The binder covers a broad surface of a dihydrodipicolinate synthase family protein from Enterobacteriaceae, pairing with exposed strand edges and resting against the neighbouring helices and loops.

Target: VKLTLDQINTLVTLPGVGALKQTSGDLYQMEQIRREQPDLVLYNGYDEIFASGLLAGADGGIGSTYNIMGWPYQAIAKAVREGDNATAQRLQSECNTVIDLLIKAGVFRGLKTVLHYMDVVSVPLCRKPFAPVDEKFVPALKALAEQLMAEKR

Starting binder: MIEVRNPDDGVVLEVTSDGVLVIDDRPSAADALRLADYELVEVTDEISALVRRENVEEFRRRVS

In silico complex, binder last:
């Protein structure tokens, strides 16, 4: 359901509201919200359009894939701030390849599987078992975990 | 537990107790939200708000 700008403007005046998260591909609406609310803390909710959300007026994002790869989004934010659009686009596409796999595997189950294999690779201790993905995705998700661990700074 | 281990310089990544991760690229630390003070409250499928914990109950009533 899409709220009107008047409804959004009212919503942000309610006691205790510190930020809004907009999870929509309608980045014209995001720009309208920012233009009406210059001081609002505004976050993009679709990880796959993070760079575009920043350009549309978001201050950052709220995203589940940050659980396994926060650093690429931090690098995207830096690239956008510095005007390096080619880097921002390339990094976003790399994130989106990962997002595509997670959508196919089931996002929550895929994230938990990647985190499981990151724990196995990084060091101690088995975590609790989690709901399994379809086994056909296990090789790709394990490889992803290893790739992401190798890319961390 | 979900951990973020490799933050980029100057771009803050924070985690709520329920695993909501926020990247905030604002230029001033004085403008940073303290996530422990806030909960993410869904208003619609496209709009959620970070609301101070003491205000969540009233906020839910007013947006329901």
């Amino acid at each position: 359901v899409k709220l009107t700008l008047d409804q959004i403007n009212t919503l942000v005046t309610l006691p205790g509201v510190g930020a809004l998260k907009q999870t929509s591909g309608d980045l014209y609406q995001m720009e309208q919200i920012r233009r009406e609310q210059p001081d609002l803390v505004l976050y993009n909710g679709y990880d796959e359009i993070f760079a575009s959300g920043l350009l549309a007026g978001a201050d950052g994002g709220i995203g589940s894939t940050y659980n396994i790869m926060g650093w690429p989004y931090q690098a995207i934010a830096k690239a956008v701030r510095e005007g390096d659009n080619a880097t921002a686009q390339r990094l976003q596409s790399e994130c989106n390849t990962v997002i595509d796999l997670l959508i196919k595997a089931g996002v929550f189950r895929g994230l938990k599987t990647v985190l499981h294999y990151m724990d196995v690779v990084s060091v101690p201790l088995c975590r609790k078992p989690f709901a399994p993905v379809d086994e056909k995705f296990v090789p790709a998700l394990k490889a992803l975990a290893e790739q992401l661990m190798a890319e961390k700074r | 537990m979900i951990e973020v281990r490799n933050p980029d310089d100057g771009v803050v990544l924070e985690v709520t107790s329920d695993g909501v991760l926020v990247i905030d690229d604002r230029p001033s630390a004085a403008d940073a939200l303290r996530l422990a003070d806030y909960e993410l409250v869904e208003v619609t499928d496209e709009i959620s708000a970070l609301v101070r914990r003491e205000n969540v109950e009233e906020f839910r009533r007013r947006v329901s």

All structures and binding effects here are model predictions, not experimental findings. Each variant is made from the incumbent, the best design so far, and compared with it. Residues are the binder's unless assigned to the target.

## Variant 1

Problem: Is D8G/E46R/L50F predicted to enhance affinity, reduce it or neither? Asp8 has no steady contact, Glu46 salt-bridges target Lys2, and Leu50 lies against target Ala19 and Tyr43.

Solution: It greatly reduces predicted affinity, and the binder cannot be placed reliably. Arginine may repel target Lys2, or phenylalanine may crowd the strand pairing.

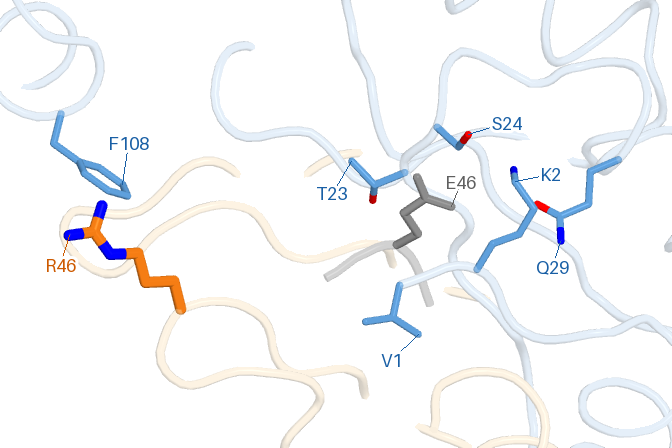
E46R overlaid on the earlier pose near target Lys2, with the old side chain gray, the new one orange and target residues blue. Throughout, dashed lines are the polar contacts of just the one model drawn; a bond that most other predictions lack is treated as absent in the text.

## Variant 2

Problem: Should I2V/V11T/D24N/N55D give tighter, looser or the same predicted binding? The old residues meet target Asn67, Gln74, Tyr43 and Pro15, respectively.

Solution: About the same. Thr11 adds a hydrogen bond to target Arg81. Asn24 keeps the bond to target Tyr43, which apparently needs no charge.

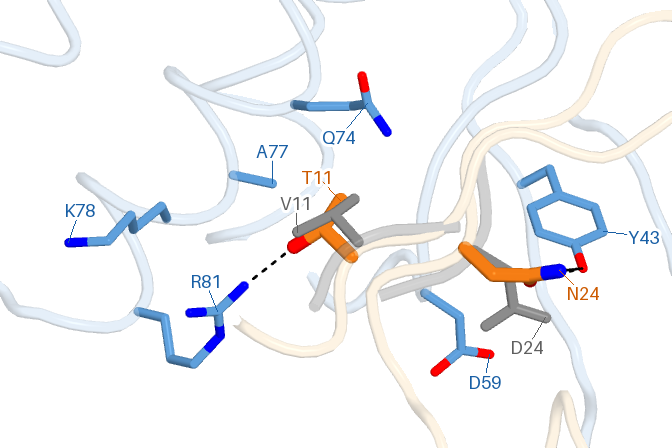
V11T and D24N with target Tyr43, Gln74 and Arg81.

## Variant 3

Problem: Is P7K/L33F/R52K expected to reinforce the interaction? Pro7 grazes target Gln74, Leu33 covers target Gly18, and Arg52 bonds to target Gly16.

Solution: No, it is likely left as is. Phe33 makes only light contact, while Lys52 keeps the bond, which runs between backbones.

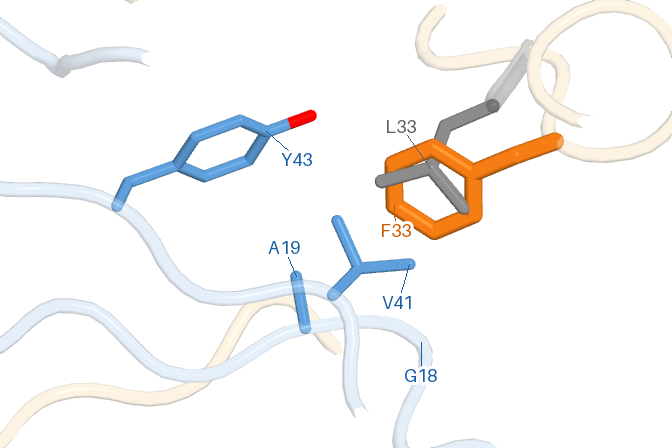
L33F with target Gly18, Ala19 and Tyr43.

## Variant 4

Problem: How would you categorise the predicted effect of M1G/V4Y/V12T/D25A? Met1 and Val4 lack steady contacts, Val12 grazes target Gln74, and Asp25 salt-bridges target Arg81.

Solution: Affinity-enhancing in the model, so this becomes the incumbent. Tyr4 hydrogen-bonds to the backbone of target Gly70 and lies against target Trp71. Ala25 loses the salt bridge but keeps its backbone bond to target Asp59. Tyrosine's longer reach may explain the gain, though no swap is isolated.

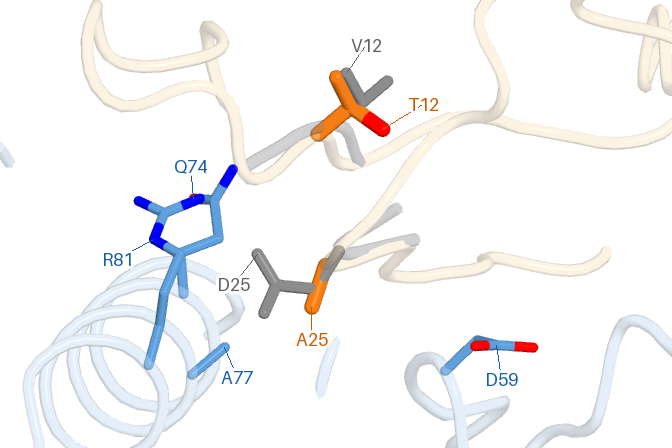
D25A and V12T with target Asp59, Gln74 and Arg81.

## Variant 5

Problem: Is modelled binding tighter, looser or the same with R5K/R26L/L33R/F59G? Both arginines make marginal contact, Leu33 meets target Gly18 and Val41, and helical Phe59 covers target Leu11, Leu14 and Val17.

Solution: Looser. Gly59 abandons that hydrophobic patch, and Arg33 only brushes the target. Losing the ring is a plausible cause, and glycine may also weaken the helix.

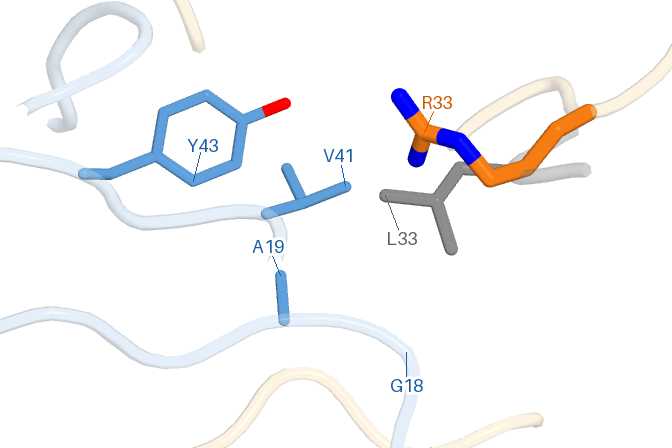
L33R with target Val41 and Tyr43.

## Variant 6

Problem: Does G1M/I23L/A29P/E42R reinforce the predicted interaction? Only Ile23 has substantial contacts, sitting among target Phe50, Tyr66 and Tyr73.

Solution: No, it changes little. Leu23 keeps the same partners, suggesting that this aromatic pocket accepts either aliphatic shape.

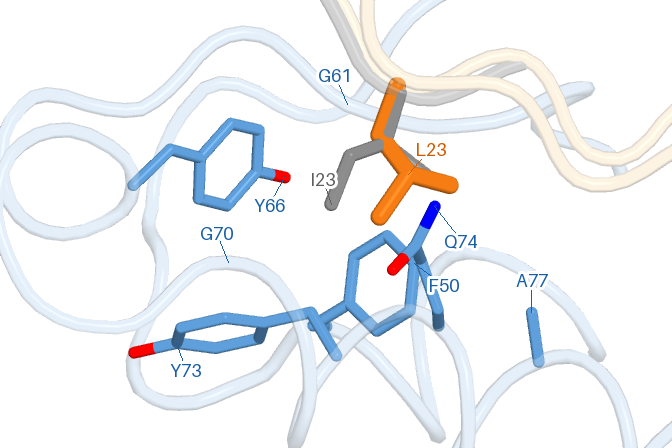
I23L with target Phe50, Tyr66 and Tyr73.

## Variant 7

Problem: What does L13Y/D24N/D45A/R52Y do to computed affinity? Leu13 touches target Tyr66, and the others hydrogen-bond to target Tyr43, Val1 and Gly16, respectively.

Solution: It is roughly neutral. Tyr13 makes lighter contact and Ala45 loses its bond, while Asn24 and Tyr52 keep theirs. The lost contacts seem dispensable.

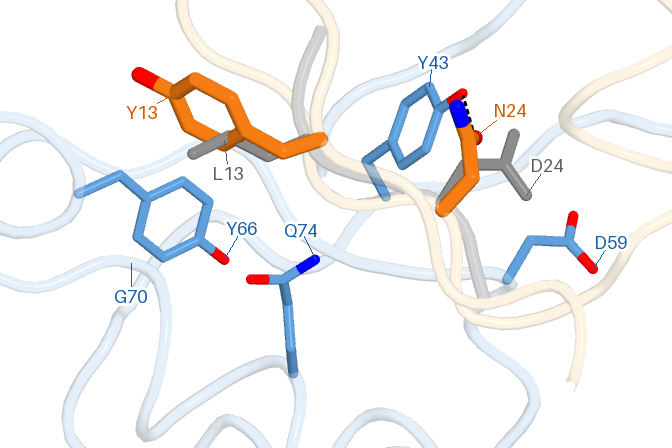
L13Y and D24N with target Tyr43 and Tyr66.

## Variant 8

Problem: What is your verdict on predicted binding with D9E/Y38F/E46T? Asp9 meets target Lys78 and Arg81, Tyr38 covers target Gly18, and Glu46 pairs with target Thr23.

Solution: About the same. Glu9 disengages, but Phe38 preserves the packing and Thr46 the backbone bond, which may be enough.

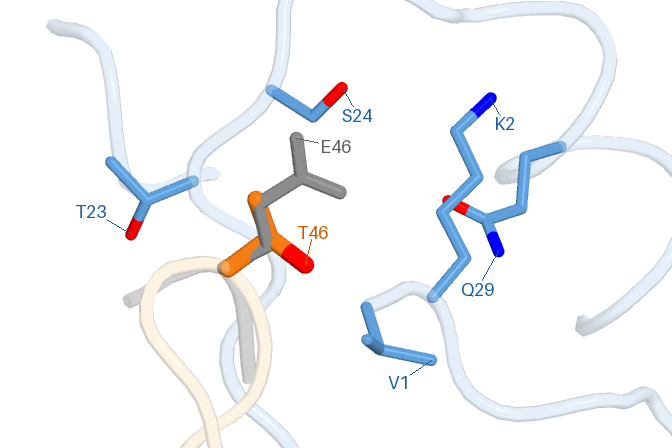
E46T with target Thr23 and Ser24.

## Variant 9

Problem: Should we expect V20I/R26W/E46H to strengthen the interaction? Val20 and Arg26 skim target Ile62 and Asp59, and Glu46 bonds to target Thr23.

Solution: No, it likely stays as is. Trp26 leans on target Asp59 and Arg81 without evident benefit. His46 keeps the backbone pairing, which seems to suit several side chains.

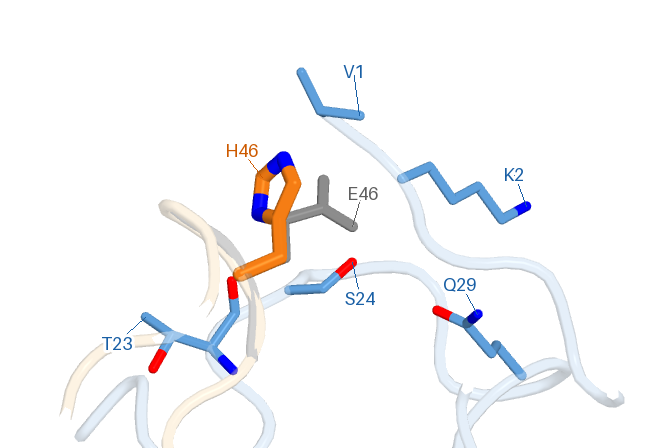
E46H with target Lys2 and Thr23.

## Variant 10

Problem: Is R5L/L33Q/V51H enhancing, reducing or neutral for predicted affinity? Arg5 grazes target Arg153, Leu33 covers target Gly18 and Val41, and Val51 skims target Pro15 through Val17.

Solution: Strongly reducing, with no reliable bound arrangement. Histidine might disturb the strand pairing, but there are no contacts to confirm this.

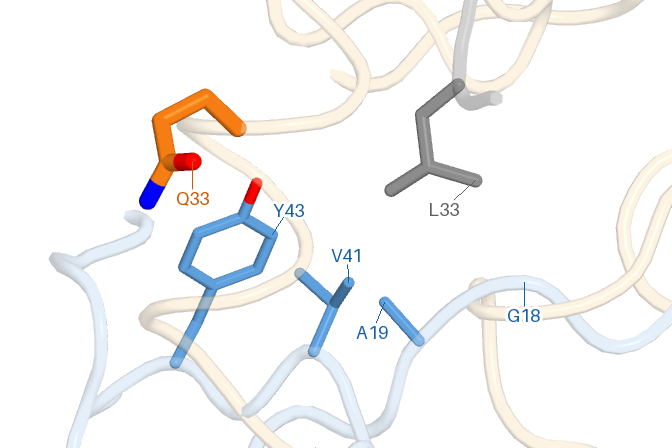
L33Q overlaid on the earlier pose near target Gly18 and Val41.

## Variant 11

Problem: Does L33Q/I47F/N55T tighten, loosen or preserve modelled binding? Leu33 touches target Gly18 and Val41, Ile47 target Leu3 and Gln22, and Asn55 target Pro15 and Gly16.

Solution: It roughly preserves it. Gln33 loses contact, while Phe47 also reaches target Ile8, Leu20 and Ile33. Either these offset each other, or L33Q was not the main trouble in variant 10.

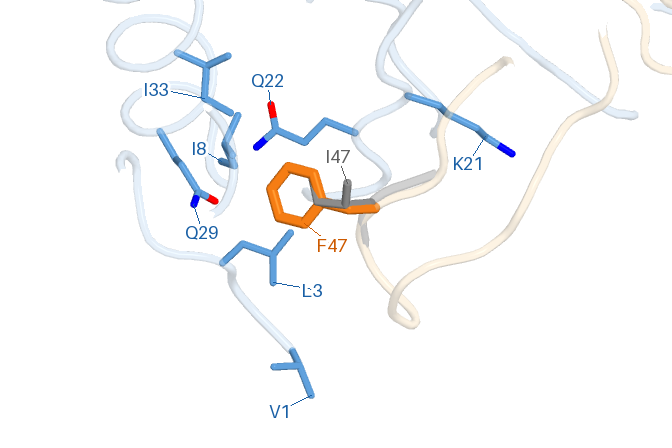
I47F with target Leu3, Ile8 and Ile33.

## Variant 12

Problem: Is E3Q/V20H/D24N predicted to reinforce the interaction? Glu3 and Val20 graze target Lys152 and Ile62, and Asp24 bonds to target Tyr43.

Solution: Yes, and it becomes the incumbent. Asn24 keeps its bond, while Leu21 regains a backbone bond to target Gly63 and touches target Pro124. D24N also appeared in two neutral variants, and Gln3 and His20 make little contact, so the cause is unclear.

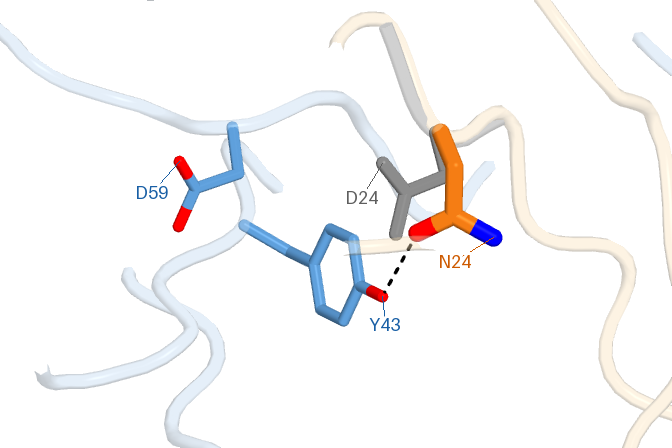
D24N with target Tyr43 and Asp59.

## Variant 13

Problem: How does V11T/T12S/I23L/N55D affect predicted affinity? Val11 and, faintly, Thr12 touch target Gln74. Ile23 fills the aromatic pocket, and Asn55 meets target Pro15.

Solution: It is about neutral. Thr11 hydrogen-bonds to target Gln74, and these similarly sized replacements preserve most contacts.

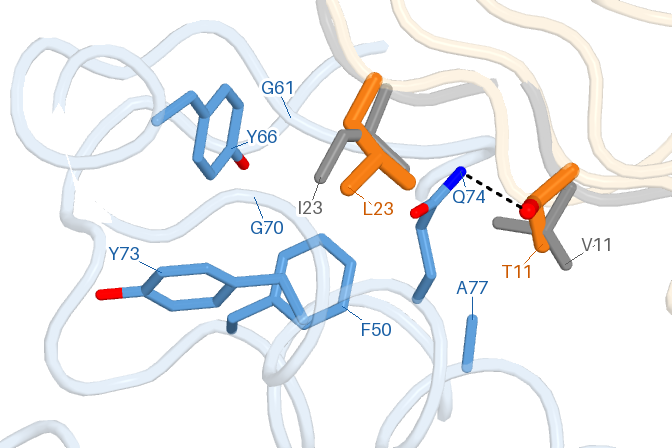
I23L and V11T with target Phe50, Tyr66 and Gln74.

## Variant 14

Problem: Tighter, looser or the same: what is predicted for L13M/V22T/E46D/V51L? Leu13 touches target Tyr66, Val22 target Tyr43 and Ile62, Glu46 target Lys2, and Val51 target Gly16.

Solution: Looser. Thr22 loses target Tyr43 and Asp46 loses the salt bridge, although Met13 and Leu51 add contacts. That bridge vanished harmlessly in variant 2, so a polar group at hydrophobic position 22 is the likelier cause.

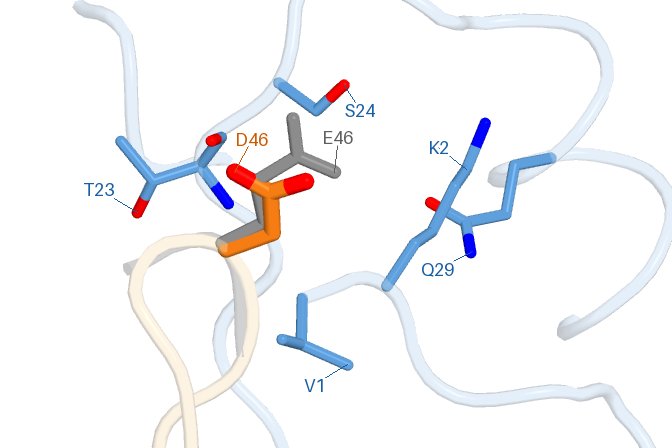
E46D with target Lys2 and Thr23.

## Variant 15

Problem: Will V11T/I23L/A29K reinforce the modelled interaction? Val11 meets target Gln74 and Ala77, Ile23 the aromatic pocket, and Ala29 target Asp59.

Solution: No, it stays much as it is. Lys29 finds no steady partner, and Leu23 again appears to stand in for isoleucine.

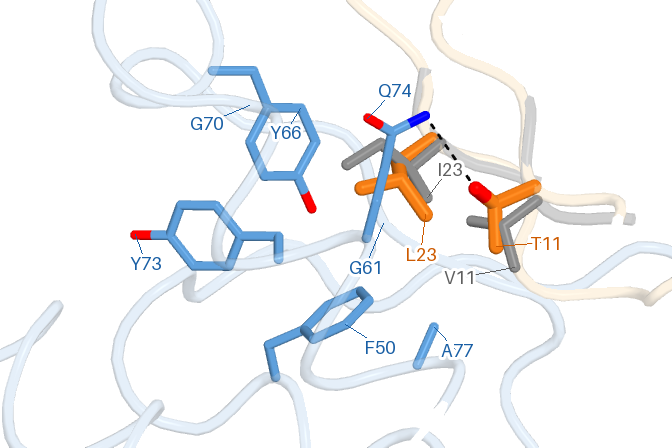
I23L and V11T with target Tyr73, Gln74 and Ala77.

## Variant 16

Problem: How should we classify A29K/N55D/V63T for predicted affinity? Ala29 touches target Asp59, Asn55 covers target Pro15, and Val63 skims target Leu11 and Leu14.

Solution: Roughly neutral. Lys29 now salt-bridges target Asp59 but approaches target Arg34, so attraction and repulsion may cancel.

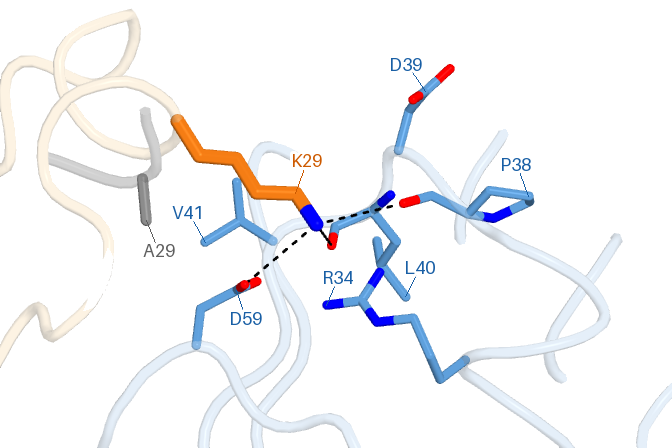
A29K with target Arg34 and Asp59.

## Variant 17

Problem: What is the computed verdict on G1D/D45E/A49M/R52S? Gly1 and Ala49 make glancing contacts, while Asp45 and Arg52 bond to target Val1 and Gly16.

Solution: About the same. Met49 reaches target Leu11, Val12, Val17 and Leu20, but the bonds to target Val1 disappear, perhaps offsetting the added packing.

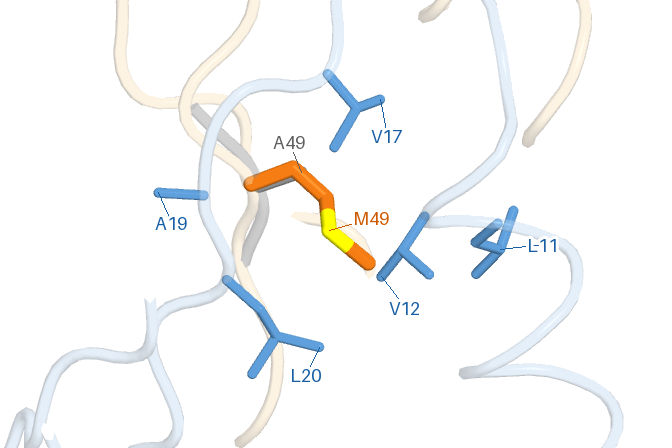
A49M with target Leu11, Val12, Val17 and Leu20.

## What the target wants

The best predicted design is variant 12, which carries M1G/V4Y/V12T/D25A plus E3Q/V20H/D24N.

Final binder: GIQYRNPDDGVTLEVTSDGHLVINARPSAADALRLADYELVEVTDEISALVRRENVEEFRRRVS

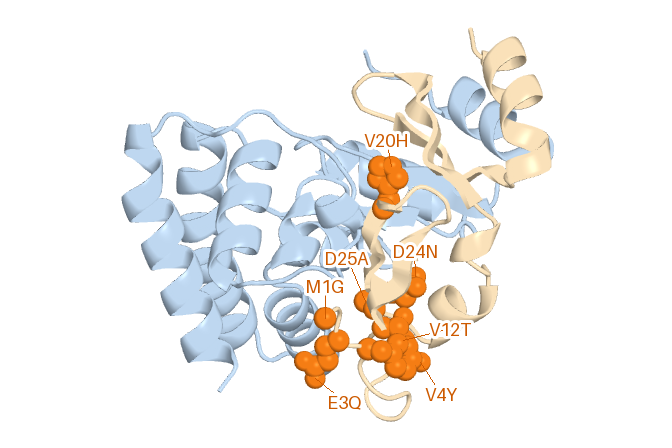
The final complex, with the target pale blue, the binder pale orange and side chains changed from the start as orange spheres.

The predictions favor two backbone pairings: binder residues 21 to 25 along target Asp59 to Gly63, and binder residues 46 to 52 along target Gly16 to Thr23. Hydrophobic side chains support them, with Val22 and Leu50 against target Tyr43 and Ile62, isoleucine or leucine at 23 in the aromatic pocket, and Phe59 over target Leu11, Leu14 and Val17. Position 24 suits aspartate or asparagine as a partner for target Tyr43, and Tyr4 may help beside target Gly70.

The predictions argue against stripping the ring from 59, making 22 polar, enlarging 50 or 51, or placing arginine at 46, although each was tried only alongside other swaps. Extra packing or salt bridges at the margins do not reliably improve predicted binding.